The surface this binder covers lies on an HTH rpiR-type domain-containing protein and is mostly helical. It runs from an arginine-rich patch, past a short loop and an exposed phenylalanine, to a helix bearing hydrophobic side chains and lysines.

Target: MFLGDPSLTLPASSQAHAESRRPKEVSMFKERIAQHYARLGRNQKRIADFLTQEYREAAFMNGSAVSQRLDVDPATVTRLAQRLGYAGYPELLREIQELVKQELKAAYG

Starting minibinder, 67 residues: DEDDDDDDEISREEALRIFRRNNENDRRLKRLGRLYKILEAIVKRLGESPETRAEARALIEEIDKQL

A model of the two together, with the target as the first chain:
Amino acid sequence: MFLGDPSLTLPASSQAHAESRRPKEVSMFKERIAQHYARLGRNQKRIADFLTQEYREAAFMNGSAVSQRLDVDPATVTRLAQRLGYAGYPELLREIQELVKQELKAAYG
Amino acid sequence: DEDDDDDDEISREEALRIFRRNNENDRRLKRLGRLYKILEAIVKRLGESPETRAEARALIEEIDKQL
């Protein structure tokens, strides 16, 4: 069972017993990305893929850091966040950060 | 390599305006990212000493509080 990246995961037994791994806000960004993915522009897809696949890294990156990391227009970062229904990137980032915090608490708390 | 979708997107100018107003503190995030990497290293060595476990817990609490 997975809580996240294996490099930060406790032995498998803690994963099997931690059933409450998802607050509603955390699942929303992955669900929103899945729902909108086909309609995202190419660079919006690159950002969305990064946020879902590397969310532990992304949790510590502001919009400028994401823009530079992926070599995308900063406007695209804002447009993606708004297309997913967020006011801007900070609100999206907050959900990513909540996932990371929940994983840390479940694994070590 | 991106299709403009005028029906569902704000202009580039407005997106940049919002981007500039949404300046998250980069220093704070970078500091927390470094703490997360230290925690990652500690986890790989978890079980070596009580001090190592105490360090991991302290870092988790700091990240939870500040992130």

The binder's acidic opening loop and helix 1 lie along target residues D73 to R83, while helices 2 and 3 cover target F60, L104 and Y108. Each step applies script-chosen replacements to the running best, initially the starting design. Every structure and outcome here comes from a computational prediction, with nothing measured in a lab.

## Step 1: D3E, D8G, I10V

For D3E, D8G and I10V, the model expects binding to fall. All sit in the opening loop, where positions 3 and 8 make no lasting contact before or after, and V10 keeps the backbone hydrogen bond to target R79. Binder E2 leaves target G41, and binder E9 loses its hydrogen bond to target Q44, suggesting a shifted loop. The starting design stays.

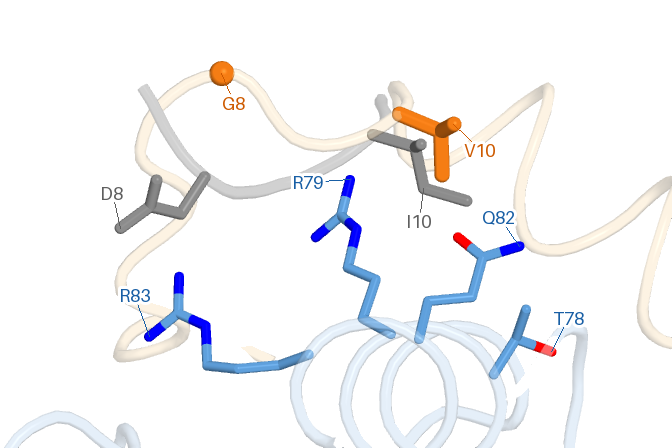
I10V and D8G, with old side chains gray, new ones orange, and target T78, R79, Q82 and R83 blue. Only one of the repeated predictions is pictured each time, with dashes for its possible hydrogen bonds; a bond that most other predictions lack is treated as absent in the text.

## Step 2: D3E, K37R, I60T

With D3E, K37R and I60T, the predicted complex stays about as strong as before. Positions 3 and 37 remain off the interface. In helix 3, threonine touches target L104 and Y108 as isoleucine did, so this site appears to tolerate a smaller, more polar side chain. The replacements are not kept.

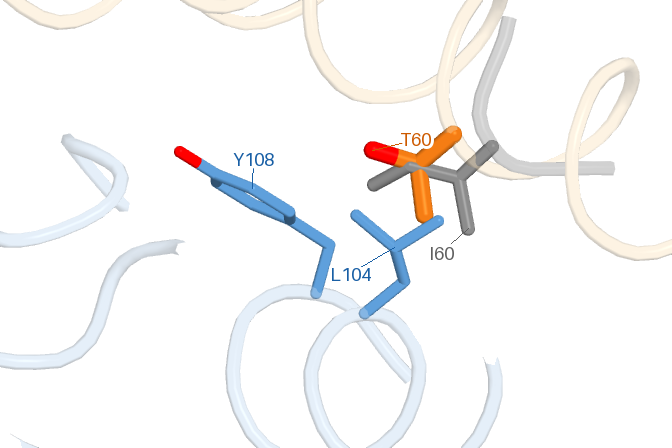
I60T beside target L104 and Y108.

## Step 3: I18Y, Y36M

The predicted consequence of I18Y and Y36M is a loss of binding. Y18 keeps target T78 and adds hydrogen bonds to the backbone of target A87 and G88. In helix 2, however, Y36 spans target R56, F60, V100 and L104, whereas methionine reaches only F60. Losing the broad ring plausibly outweighs the new bonds, and the pair is dropped.

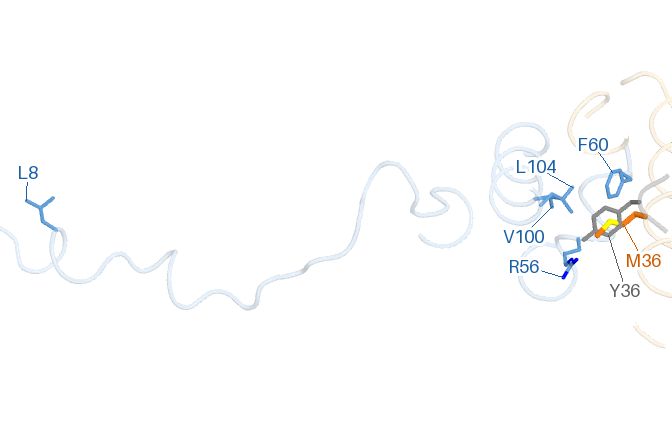
Y36M among target R56, F60, V100 and L104.

## Step 4: E2R, D8Y, L16S

According to the structural model, E2R, D8Y and L16S greatly decrease binding. Position 2 leaves target G41, position 8 stays free, and serine gives up leucine's packing against target P74 and A75. Binder E9 and A15 also lose their polar links. Less hydrophobic cover and less negative charge near a basic patch could both contribute. None is kept.

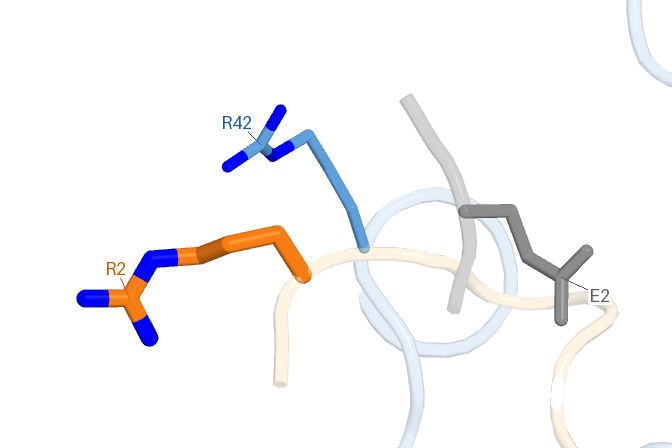
E2R near target R42, with the old binder laid onto the new pose.

## Step 5: I10V, S11K, L32K

Relative to the running best, I10V, S11K and L32K seem to strongly disfavor the modelled complex. Position 10 loses its backbone bond to target R79, which position 11 still only grazes, and binder E9 releases target Q44 and R83. K32 still meets target F60, but a charged side chain probably suits that ring less than leucine does. The set is discarded.

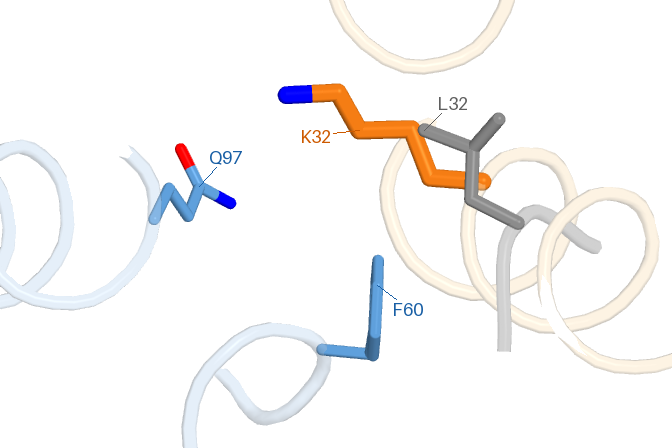
L32K beside target F60 and Q97.

## Step 6: I10S, Y36Q, K44Y

Under I10S, Y36Q and K44Y, predicted binding is severely impaired. The model cannot place this variant reliably, so its contacts are unknown. Beforehand, I10 bonds to target R79 through the backbone, K44 is free, and Y36 covers a largely hydrophobic patch that glutamine may fill poorly. The starting design remains.

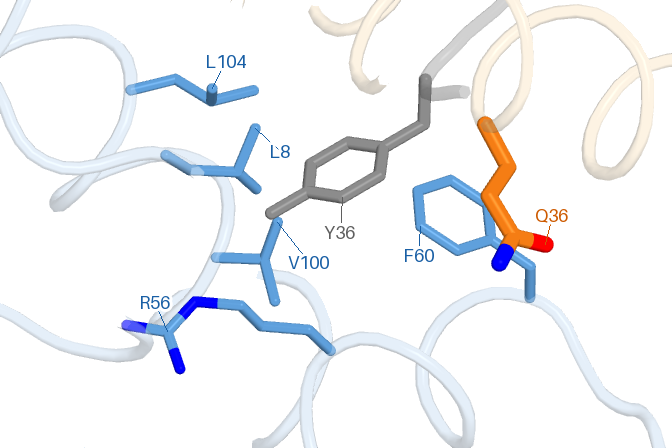
Y36Q laid onto the earlier pose, near target R56, F60, V100 and L104.

## Step 7: E2Y, L67V

For E2Y and L67V, the model expects binding to fall sharply. Position 2 loses target G41. The binder's terminal L67 touches target F60, Q97 and K101, but the shorter valine retains only Q97, hinting that reach matters here. A new salt bridge from binder D64 to target K101 does not compensate, and the pair is dropped.

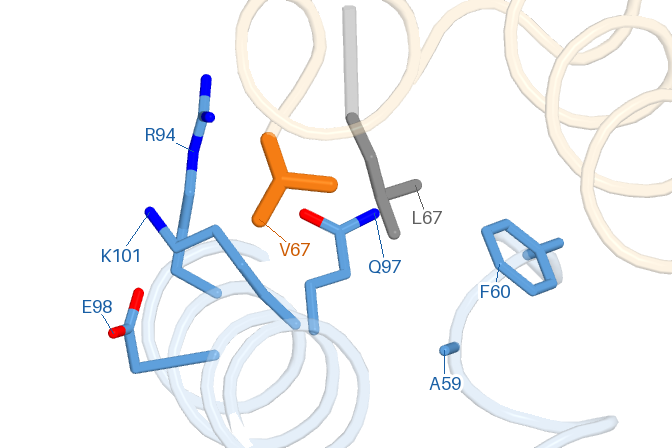
L67V near target F60, Q97 and K101.

## Step 8: D26Q, I60T

Owing to D26Q and I60T, the predicted complex strengthens. In helix 2, D26 only brushes target N62, while the longer, neutral glutamine rests against it and hydrogen-bonds to the backbone of target F60 and N62. An amide can donate hydrogen bonds, which a carboxylate cannot. T60 keeps target L104 and trades target Y108 for K105.

Since I60T belonged to a neutral set in step 2, Q26 is the likelier cause, though it is not tested alone. This design becomes the running best.

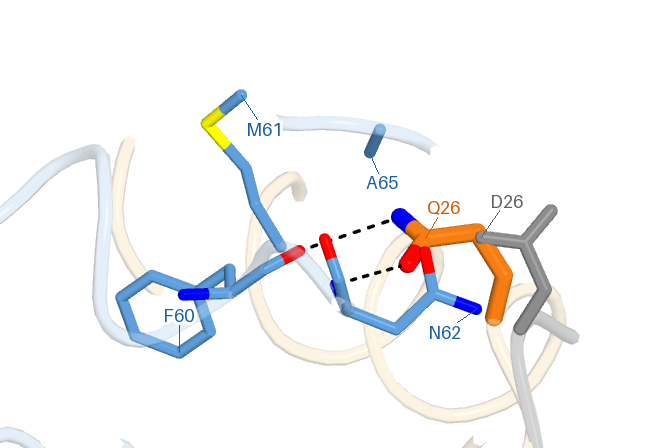
D26Q beside target F60, M61 and N62.

## Step 9: D3E, I10V, E24P

D3E, I10V and E24P bring a predicted gain in binding. E3 stays free and V10 keeps the backbone bond to target R79. P24 preserves the backbone bond to target N62 and sits against target N62 and P90. The contacts hardly explain the gain, though proline may stiffen the loop before helix 2 in a useful shape. All three carry forward.

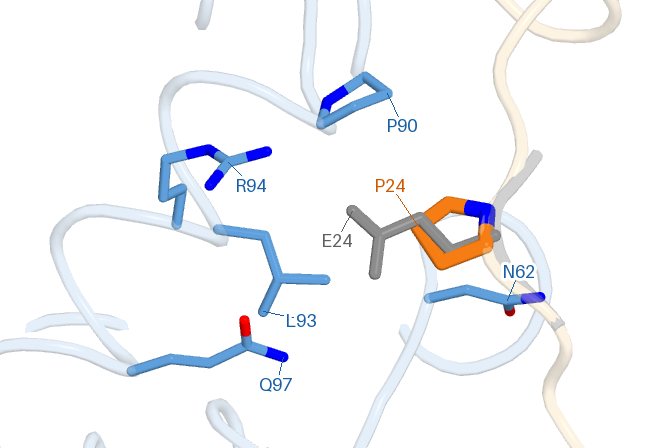
E24P near target N62, P90 and L93.

## Step 10: P24A, L29I, L67A

According to the model, P24A, L29I and L67A greatly decrease binding. A24 loses target N62 and P90, and A67 loses target F60, Q97 and K101, probably because alanine is too small. I29 exchanges target M61 for L93, while binder L32 and Y36 also shed packing. The running best stands.

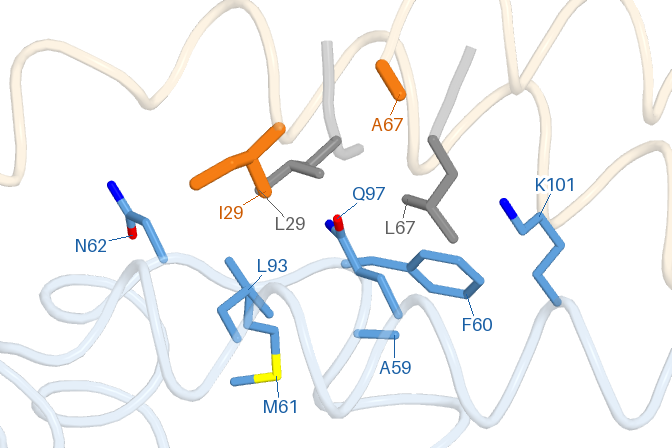
L29I and L67A around target F60, M61, N62, L93, Q97 and K101.

## Step 11: R12E, A15R

Against the running best, R12E and A15R seem to strongly disfavor the computed complex. Reversing the charge at position 12 removes the salt bridge to target D73. A15 fits closely against target A75 and T78; arginine instead bonds to target Q82 but puts positive charge beside target R79. Binder E9 and V10 lose their polar links, consistent with crowding and repulsion. Neither replacement is kept.

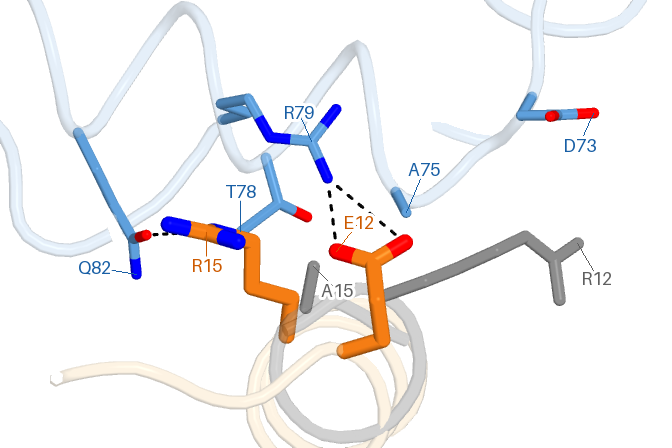
A15R and R12E near target D73, T78, R79 and Q82.

## Step 12: R12K, L16F, G33A

Predicted binding under R12K, L16F and G33A is impaired. Lysine preserves the salt bridge to target D73, and A33 meets target F60 more fully than glycine. However, F16 keeps target P74 without A75, and binder A15 loses its backbone bond to target T78. The bulkier ring may unseat helix 1. The set is dropped.

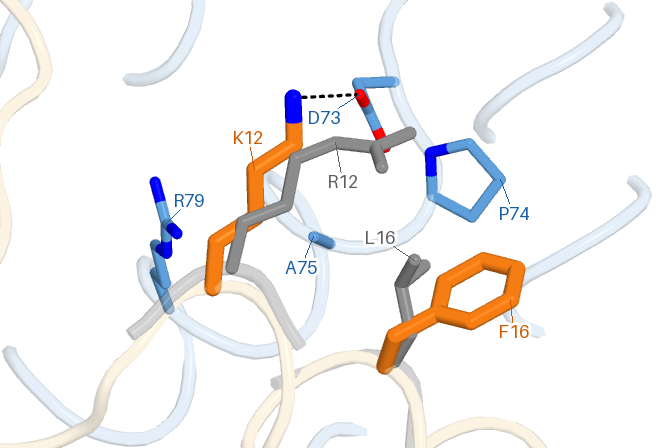
R12K and L16F beside target D73, P74 and A75.

## Step 13: D5S, Y36F, I63R

For D5S, Y36F and I63R, the model expects binding to fall steeply. No dependable arrangement emerges. In the running best, D5 is free, while Y36 and I63 share target L104. Arginine on that hydrophobic patch is a plausible cause, but its effect cannot be separated from losing the tyrosine hydroxyl or the loop charge. Nothing carries forward.

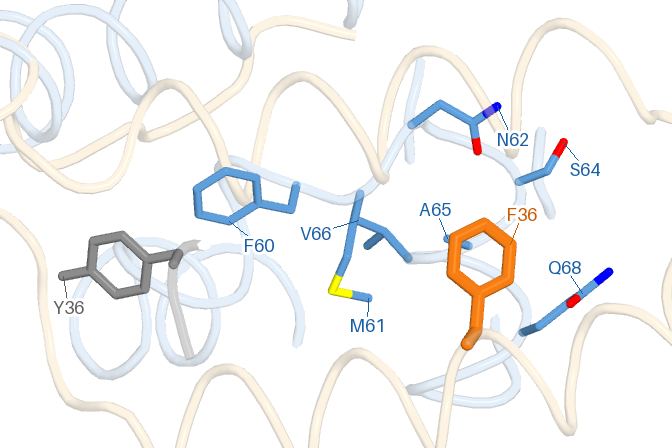
Y36F laid onto the earlier pose, with target F60, M61 and N62.

## Step 14: L16N, L39K, L67F

With L16N, L39K and L67F, the predicted complex weakens greatly, and the binder's placement becomes uncertain. L16 normally covers target P74 and A75, and L39 covers target L104 and Y108, surfaces that polar replacements probably suit poorly. The effect of phenylalanine at 67, where leucine meets target F60, cannot be read separately. The leucines stay.

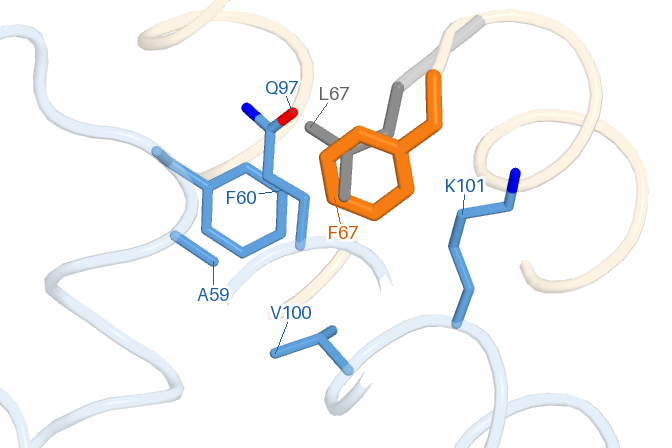
L67F with target F60, Q97 and K101.

## Step 15: K30S, R53L, K65R

The computed result of K30S, R53L and K65R is a gain in binding. Position 30 only skims target F60 before and after, and positions 53 and 65 in helix 3 make no lasting target contact. The contacts do not explain the improvement. This variant becomes the running best.

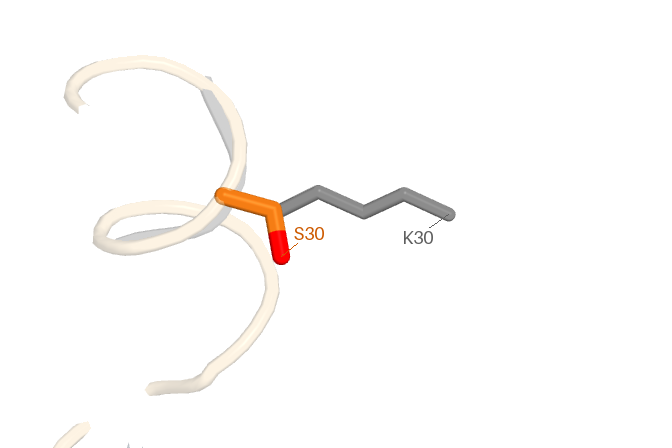
K30S, with no target residue close enough to be drawn.

## Step 16: I18E, L32K

According to the model, I18E and L32K sharply decrease binding, leaving no trustworthy pose. Both put charge where a hydrophobic side chain meets the target, I18 at target T78 and L32 at target F60. L32K also accompanies the large loss in step 5, although neither step isolates it. The pair is discarded.

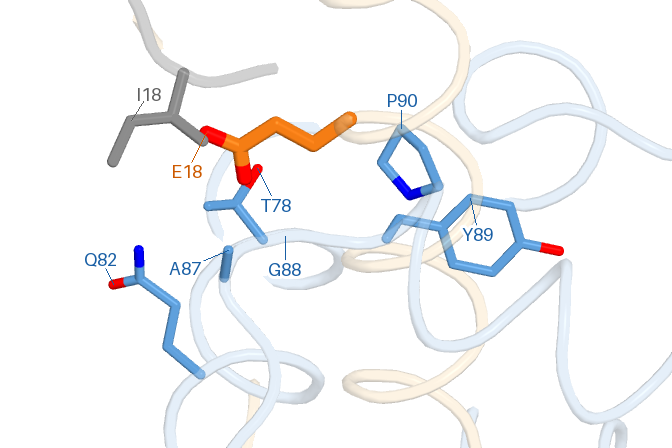
I18E laid onto the earlier pose, near target T78, Q82 and P90.

## Step 17: D8G, N23Q, E51A

Relative to the running best, D8G, N23Q and E51A seem to leave predicted binding about the same. Positions 8 and 51 remain off the interface. N23 touches target N62 and hydrogen-bonds to target S64, whereas glutamine bonds to the backbone of target G63. Binder F19 gains target V77 as binder P24 loses target P90, apparently an even trade. The running best is unchanged.

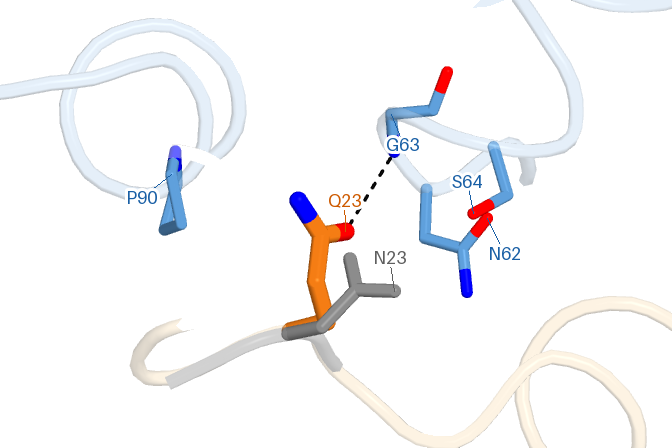
N23Q beside target N62, G63 and S64.

## Step 18: A15V, L29I

Under A15V and L29I, modelled binding is severely impaired. V15 keeps contact with target A75 and T78 and adds R79, but loses the backbone bond to T78. Binder E9 detaches from target Q44, R79 and R83. I29 retains target F60 while losing M61 and N62. Both new side chains branch close to the backbone, which may fit these sites poorly. Neither is kept.

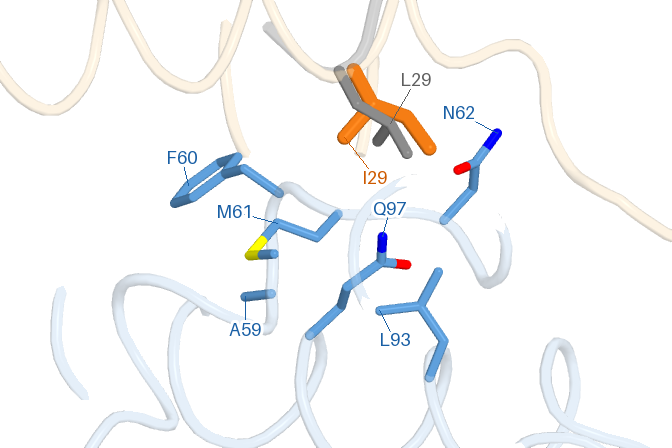
L29I near target F60, M61 and N62.

## The resulting design

The overall best is the design from step 15: DEEDDDDDEVSREEALRIFRRNNPNQRRLSRLGRLYKILEAIVKRLGESPETLAEARALTEEIDRQL

It carries D3E, I10V, E24P, D26Q, K30S, R53L, I60T and K65R. Its interface is confidently modelled, and its predicted binding is far better than that of the starting design.

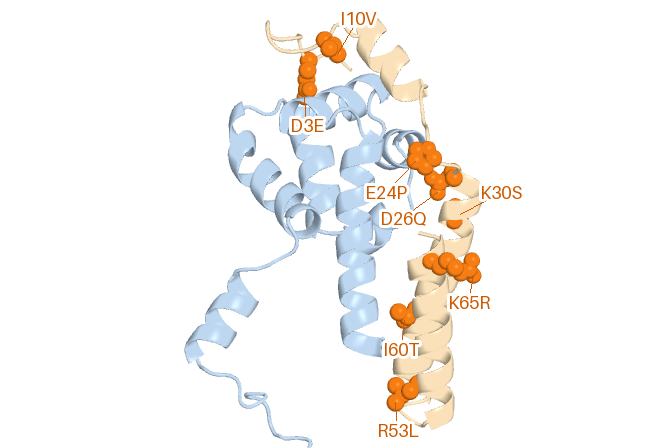
The whole final complex, with the target pale blue, the binder pale orange and side chains that differ from the start as orange spheres.

## What this target wants

Because the replacements come in groups, the preferences of single positions are inferences. Around target F60, L104 and Y108, the predictions favor hydrophobic cover from binder leucines 29, 32, 39 and 67, together with Y36 and I63. Threonine suffices at binder position 60. Beside target N62, they favor a hydrogen-bonding glutamine at binder position 26 and proline at 24.

Along target D73 to R83, the predictions favor complementary charge and a close fit. Binder R12 pairs with target D73, while binder D5, D6 and E9 form salt bridges with target R79 or R83. Helix 1 does best with a small alanine at 15, supported by aliphatic L16 and I18.

The predictions argue against charged or polar replacements at binder positions 16, 18, 32, 39 and 63, against enlarging A15, and against shortening L67 or removing the Y36 ring. Even conservative changes such as L29I and L16F appear only in designs predicted to bind less well, so side-chain shape deserves as much care as hydrophobicity.